Biochemist: The target is a LytR/AlgR family response regulator transcription factor from Jiulongibacter sediminis.

Target sequence: MTTKSKNTLRFMKGKSEHRVKKEDIIRLEGKVNYTLVYTKNQSFLSSKTLKEYQYELNSSDFIRTHKSHIINRIHVISTDFQKGQGQVELRTGDKVDVSRRRLREVKRLLSPHRLTL

Starting nanobody, numbered sequentially: EVQLVESGGGLVQTGDSLRLSCAASGSISGIDAMAWFRQAPGKQRELVARVFSDGFIYYADFAKVRFTISRDTAKQTVYLQMSSLRPEDTAVYYCAVTRNLKYYWGQGTQVTVSS

Predicted complex (target, then binder):
Amino acid sequence: MTTKSKNTLRFMKGKSEHRVKKEDIIRLEGKVNYTLVYTKNQSFLSSKTLKEYQYELNSSDFIRTHKSHIINRIHVISTDFQKGQGQVELRTGDKVDVSRRRLREVKRLLSPHRLTL
Amino acid sequence: EVQLVESGGGLVQTGDSLRLSCAASGSISGIDAMAWFRQAPGKQRELVARVFSDGFIYYADFAKVRFTISRDTAKQTVYLQMSSLRPEDTAVYYCAVTRNLKYYWGQGTQVTVSS
Repeated sequence: MTTKSKNTLRFMKGKSEHRVKKEDIIRLEGKVNYTLVYTKNQSFLSSKTLKEYQYELNSSDFIRTHKSHIINRIHVISTDFQKGQGQVELRTGDKVDVSRRRLREVKRLLSPHRLTL
Repeated sequence: EVQLVESGGGLVQTGDSLRLSCAASGSISGIDAMAWFRQAPGKQRELVARVFSDGFIYYADFAKVRFTISRDTAKQTVYLQMSSLRPEDTAVYYCAVTRNLKYYWGQGTQVTVSS
């Protein structure tokens, strides 16, 4: 039994295997039949769903903001929460929606006292 | 609050270089990103470059080759070195920082590049 590599995930790009640290993952975006995984340098396609990734990532740093989005909170640089609307900006400048029903929980998880600068 | 003071803008000719600087003062603990944005007349404000407290840097595609962002953490000052300037770089350049998940903005400095 081993406890190795729980902080990394493996992705295929073409025929090459890439190992990526969870901390280097910025966000995940669900498409109809695949998930795009964005890192600082590149993105990967995966056949896993966002739900499968929530389980595999198994970390409070990865927050489901929307049916189509998981973000890594350590890469969040700003938030904009209005009545019934929410948006999160990541280190790359990408802005990601927060669905209405998830807004309260996302606000709680991104509270300033839970983020270390 | 955080106060931001930009300097270094001006009128230059195509091909010239220019160095912008921006100093943060006031409540400066907890600043994460320091950034430059620009806004040309009639256009939306757009990110030029951003540097984080851990040294990570992001450049917009148009800036990757000709612009260099740097940060002096001790002074909480961010710089933008612009080279090979072109008329399309004409804009008001804004300094910005993020602190506690919010943006703070400078007043902007005009950069005008003539033919």

Structural biologist: Every structure and every effect on binding discussed here is a computational prediction, not an experimental measurement.

Biochemist: In the binder's CDR2, R50 lies against target I77 and forms a salt bridge with target E89. What does R50→G do?

Structural biologist: It scores far below the starting design, which remains the parent. No reliable pose emerges, but glycine has no side chain, so the likely cost is both the charge pairing and the packing.

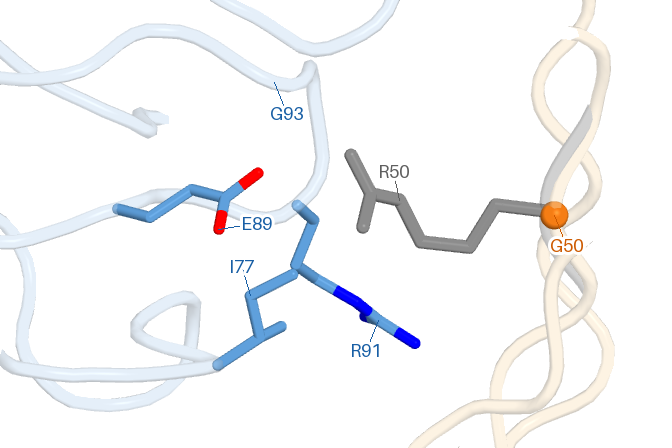
R50→G is overlaid on the parent's pose, with the old side chain gray, the new residue orange, and target I77, E89, R91 and G93 blue. Only one of the repeated predictions is pictured each time, with dashes for its possible hydrogen bonds; a bond that most other predictions lack is treated as absent in the text.

Biochemist: How about D32→K, Y58→R, L101→A and Y103→W together?

Structural biologist: In the parent, D32 grazes target I77 and Y58 rests on target T92. In CDR3, L101 covers target V76, I77, S78 and L115 and shares a backbone hydrogen bond with T79, while Y103 meets target S78 and hydrogen-bonds to E89. The calculation strongly disfavors the combination and cannot place it with confidence. Shrinking L101 may strip away useful packing, but no single substitution can be blamed.

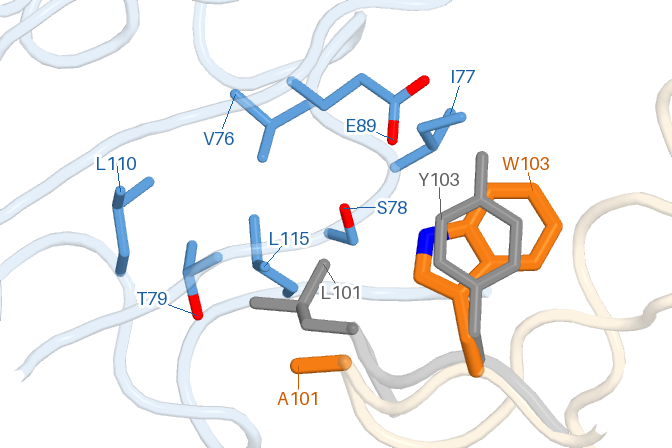
L101→A and Y103→W are laid onto the parent's pose near target V76, I77, S78 and E89.

Biochemist: Binder T98, also in CDR3, only brushes target I77. What happens with T98→W?

Structural biologist: The variant falls far below the parent. With no dependable pose, contacts cannot explain this, though tryptophan may simply be too large for the space.

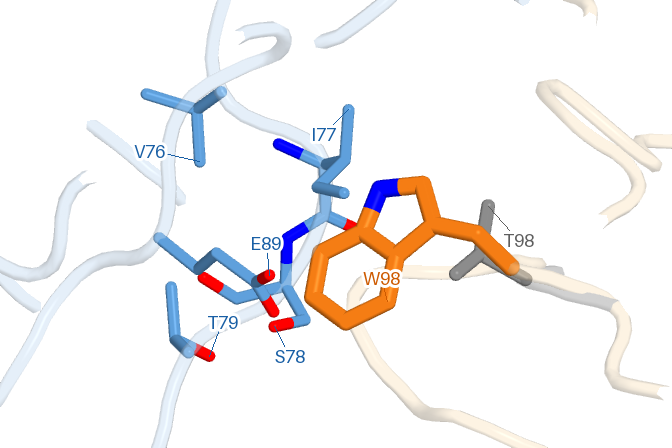
T98→W is superimposed on the parent's pose beside target I77, S78 and E89.

Biochemist: In CDR2, F56 leans on target K40 and R91. And F56→W?

Structural biologist: That scores above the parent and takes its place. W56 keeps those contacts and reaches target I26, while binder D32 gains a salt bridge with target R91. Lysine and arginine have long hydrocarbon stems, which the broader indole ring plausibly covers better.

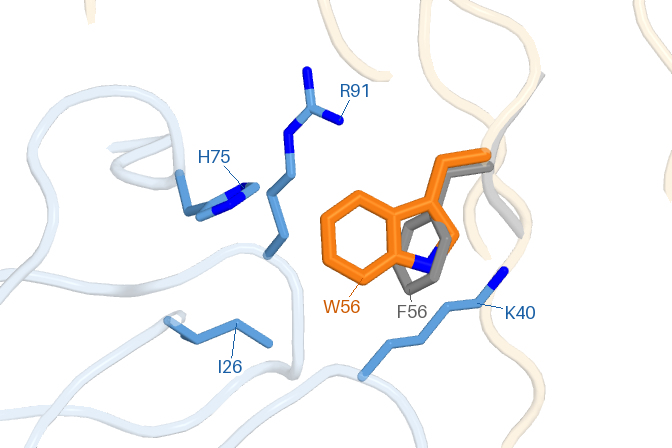
F56→W is shown with target I26, K40, H75 and R91.

Biochemist: Binder Y103 sits against target S78 and E89, hydrogen-bonding to the latter. How does Y103→T fare?

Structural biologist: It is heavily disfavored. T103 only skims target S78 and no longer reaches E89. Binder D32 loses its salt bridge and L101 its contact with target V76, although binder I57 and T98 gain contacts with target K40 and I77, respectively. Threonine retains a hydroxyl, but apparently lacks the reach that the ring provides.

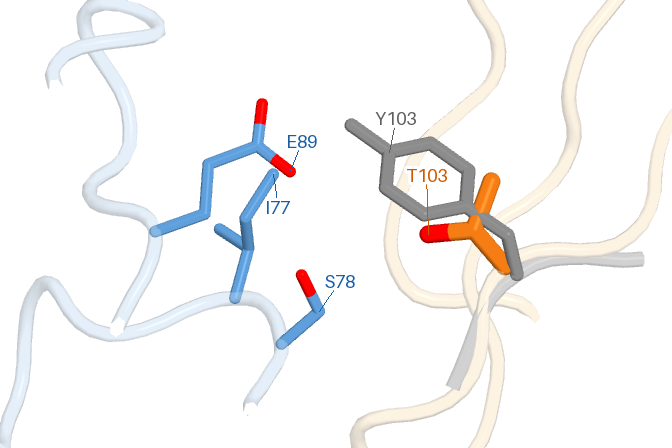
Y103→T appears beside target I77, S78 and E89.

Biochemist: What about L101→F, where the binder's leucine touches target V76, I77, S78 and L115?

Structural biologist: It scores about level with the parent, so leucine stays. F101 trades packing against target I77 and L115 for T79 and L110, and the backbone bond to T79 survives. One set of contacts seems worth about as much as the other.

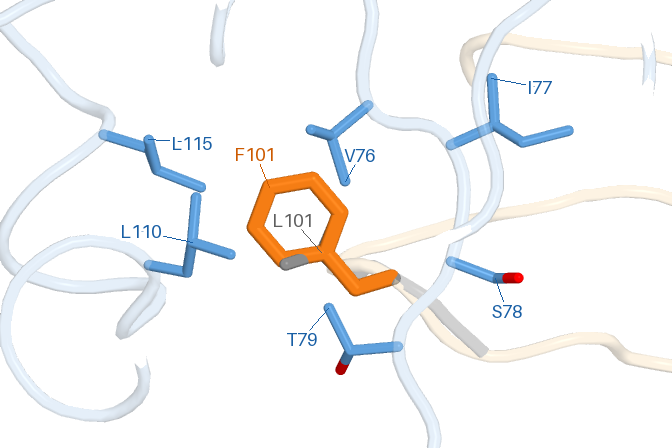
L101→F is shown among target V76, I77, S78, T79, L110 and L115.

Biochemist: Take I28→T, F52→I, I57→T and L101→Y together. Binder I28 and I57 have no stable target contacts, F52 touches target I77 and R91, and L101 sits as before.

Structural biologist: The calculation favors this variant, and it becomes the parent. Y101 spans target V76, I77, S78, T79 and L110, keeping the backbone bond. T57 gains a backbone hydrogen bond to target K40, and binder R50 gains a hydrogen bond to the backbone of target R91. I52 keeps target R91 but gives up I77, T28 stays uninvolved, and binder D32 loses its salt bridge. The wider packing and new bonds may outweigh the losses, but the credit belongs to the set.

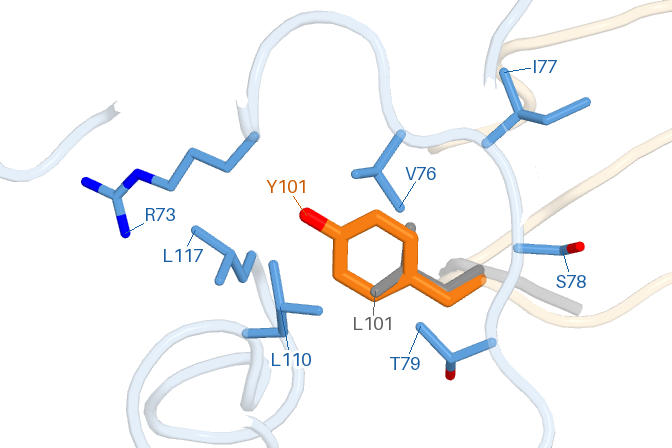
L101→Y is shown with target V76, I77, S78, T79 and L110.

Biochemist: Binder W56 now rests on target K40, R91 and T92. What follows from W56→Q?

Structural biologist: A score far below the parent's, and no trustworthy pose. A flexible, polar amide probably cannot replace a broad ring against those side chains.

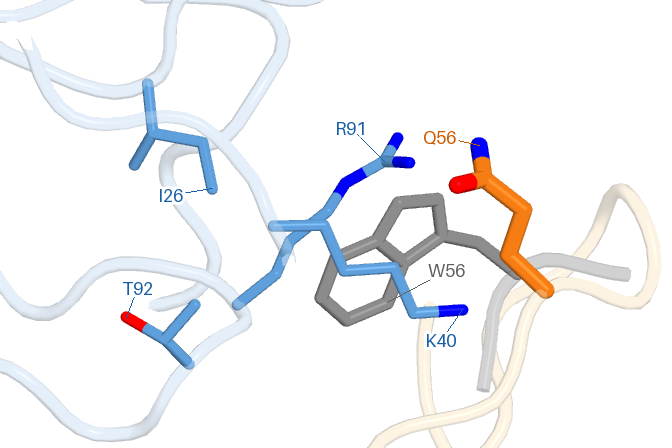
W56→Q is overlaid on the parent's pose near target I26, K40, R91 and T92.

Biochemist: Binder R50 contacts target I77 and R91, pairs with E89 and bonds to the R91 backbone. What does R50→N give?

Structural biologist: It is strongly disfavored, and its placement is uncertain. Asparagine can form hydrogen bonds, but it is short and neutral, so polarity alone seems insufficient here.

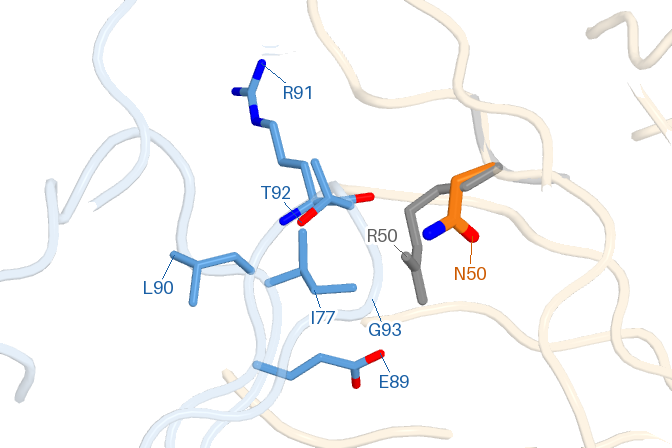
R50→N is laid onto the parent's pose beside target I77, E89 and R91.

Biochemist: And W56→Y, in place of the binder's indole against target K40, R91 and T92?

Structural biologist: That scores below the parent. Y56 holds target K40 and R91 but loses T92. Binder T57 loses its bond to target K40, and binder Y103 its packing against target E89, despite new contacts from binder R50, I52 and Y58. Tyrosine costs less than glutamine, suggesting that an aromatic ring helps and a larger one helps more.

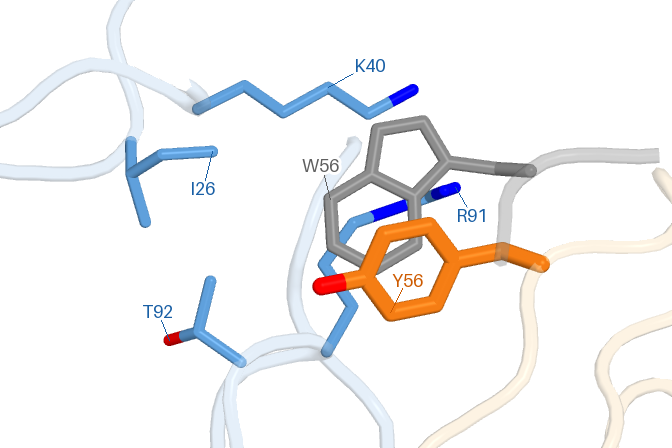
W56→Y appears with target I26, K40, R91 and T92.

Biochemist: Binder Y101 lies across target V76 through T79 and L110. How does Y101→S compare?

Structural biologist: It is disfavored. S101 retains the backbone bond with target T79, but its packing shrinks to target S78. The large side chain therefore seems to add something beyond the backbone pairing.

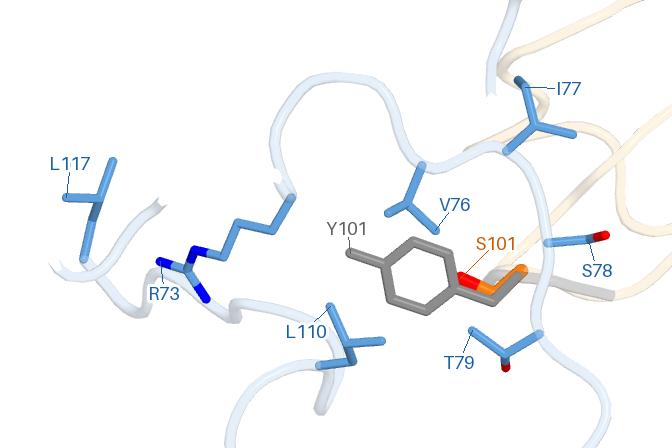
Y101→S is shown beside target V76, I77, S78, T79 and L110.

Biochemist: Consider T28→I, W56→F, Y101→F and K102→Q. Binder T28 and K102 lack persistent contacts, while W56 and Y101 cover the patches just described.

Structural biologist: The variant comes in below the parent. F56 lacks the contact with target T92, F101 no longer packs against target I77 or T79, and binder T57 loses its bond to target K40. Binder T98 gains packing with target I77, Q102 grazes target T79, and I28 stays uninvolved. Reduced coverage by the rings is a plausible cause, consistent with the earlier preference for W56 over F56, though this variant cannot separate the effects.

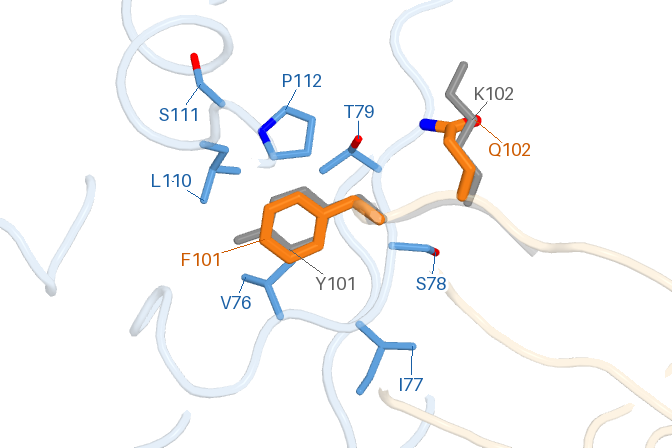
Y101→F and K102→Q appear near target V76, I77, S78, T79 and L110.

Biochemist: What of R50→S, replacing the binder arginine that engages target I77, E89 and R91?

Structural biologist: It scores far below the parent, with no convincing pose. Like glycine and asparagine, serine lacks arginine's length and positive charge; these variants cannot tell us which matters more.

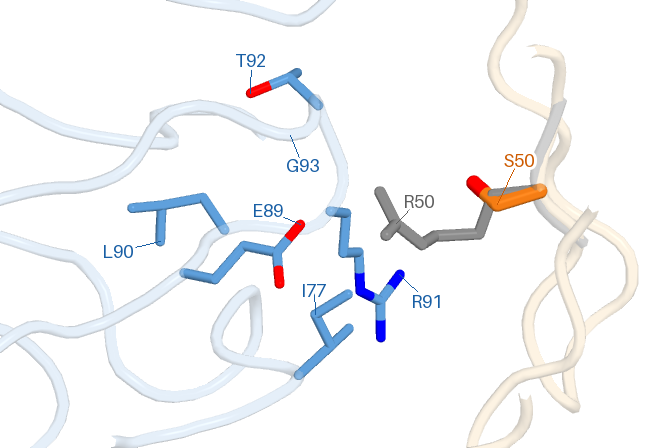
R50→S is superimposed on the parent's pose with target I77, E89 and R91.

Biochemist: Suppose R50→I, Y101→R, K102→P and Y103→S come together. Binder R50 and Y103 both engage target E89, Y101 pairs with target T79, and K102 has no regular partner.

Structural biologist: The calculation disfavors this by a wide margin and settles on no reliable pose. Both side chains that bond to target E89 are gone, and proline could distort CDR3, but the individual effects are unresolved.

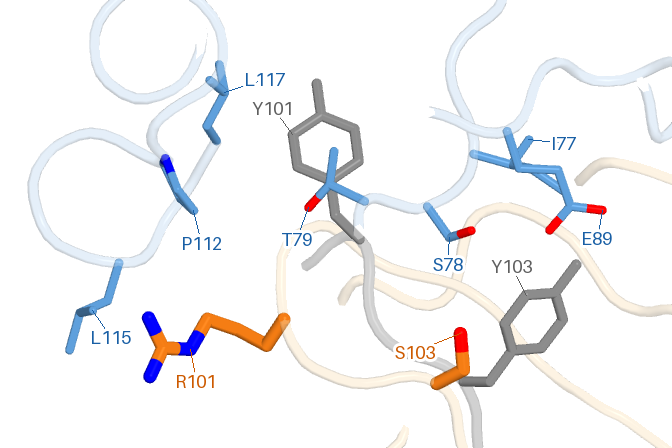
Y101→R and Y103→S are overlaid on the parent's pose near target I77, S78, T79 and E89.

Biochemist: Binder I52 sits against target R91. What does I52→R do?

Structural biologist: It lands far below the parent and cannot be placed confidently. Arginine would put a long, positive side chain beside target R91 and binder R50, so repulsion or crowding is a reasonable guess.

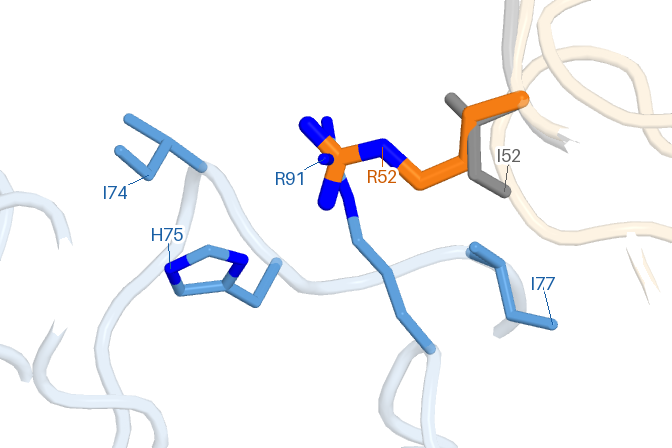
I52→R is laid onto the parent's pose beside target I74, H75, I77 and R91.

Biochemist: And D32→R, R50→T, I52→V and Y101→I? Binder D32 lightly touches target V76 and I77, R50 pairs with target E89, I52 meets target R91, and Y101 covers target V76 through T79 and L110.

Structural biologist: This is strongly disfavored, and the pose shifts. I101 moves onto a target patch including D80, Q87, V88, E89 and K95, with its backbone bond now going to S78. R32 lies against target I77 and L115, V52 keeps target R91, and T50 hardly reaches it. Binder T98 and N100 gain hydrogen bonds, while Y103 loses its packing with target S78. Losing R50 may contribute, as the single substitutions there suggest, and the new contacts evidently do not compensate.

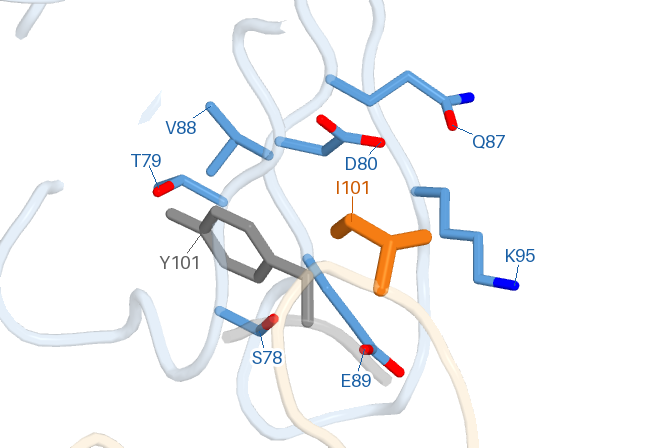
Y101→I is shown with the parent laid onto the new pose, among target S78, T79, D80, Q87, V88, E89 and K95.

Biochemist: Which design comes out best overall?

Structural biologist: The one carrying I28→T, F52→I, F56→W, I57→T and L101→Y. It scores far above the starting nanobody, although confidence in its predicted interface is only moderate.

Its sequence: EVQLVESGGGLVQTGDSLRLSCAASGSTSGIDAMAWFRQAPGKQRELVARVISDGWTYYADFAKVRFTISRDTAKQTVYLQMSSLRPEDTAVYYCAVTRNYKYYWGQGTQVTVSS

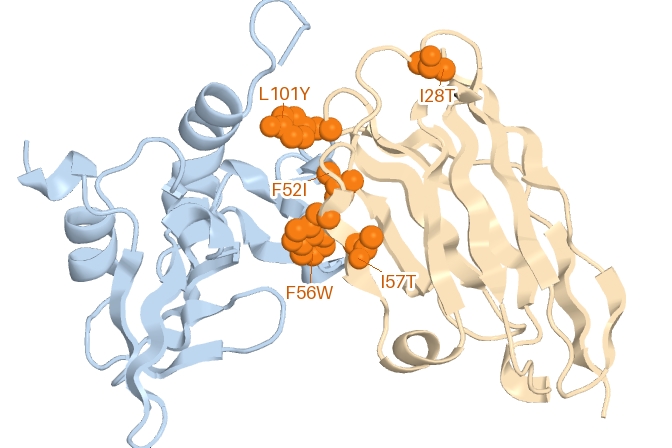
The whole final complex shows the target in pale blue and the binder in pale orange, with side chains that differ from the start as orange spheres.

Biochemist: So what does this target want from a binder?

Structural biologist: In CDR2, the predictions favor arginine at 50, reaching target E89 and the R91 backbone, and a broad aromatic at 56 over target K40, R91 and T92, with tryptophan ahead of phenylalanine and tyrosine. The favored designs also keep a hydrophobic residue at 52 against target R91. Binder D54 forms a salt bridge with that arginine, T57 makes a backbone bond to target K40, and Y58 rests on target T92, though none of these is tested alone.

In CDR3, the predictions favor a bulky residue at 101, covering the target's surface around V76 to T79 while its backbone pairs with T79. Leucine and phenylalanine score alike there, and tyrosine belongs to the best combination. Tyrosine is also favored at 103, where it reaches target E89. For predicted binding, the binder changes to avoid are short, neutral residues at 50, arginine at 52, glutamine at 56, tryptophan at 98, and small side chains at 101 or 103.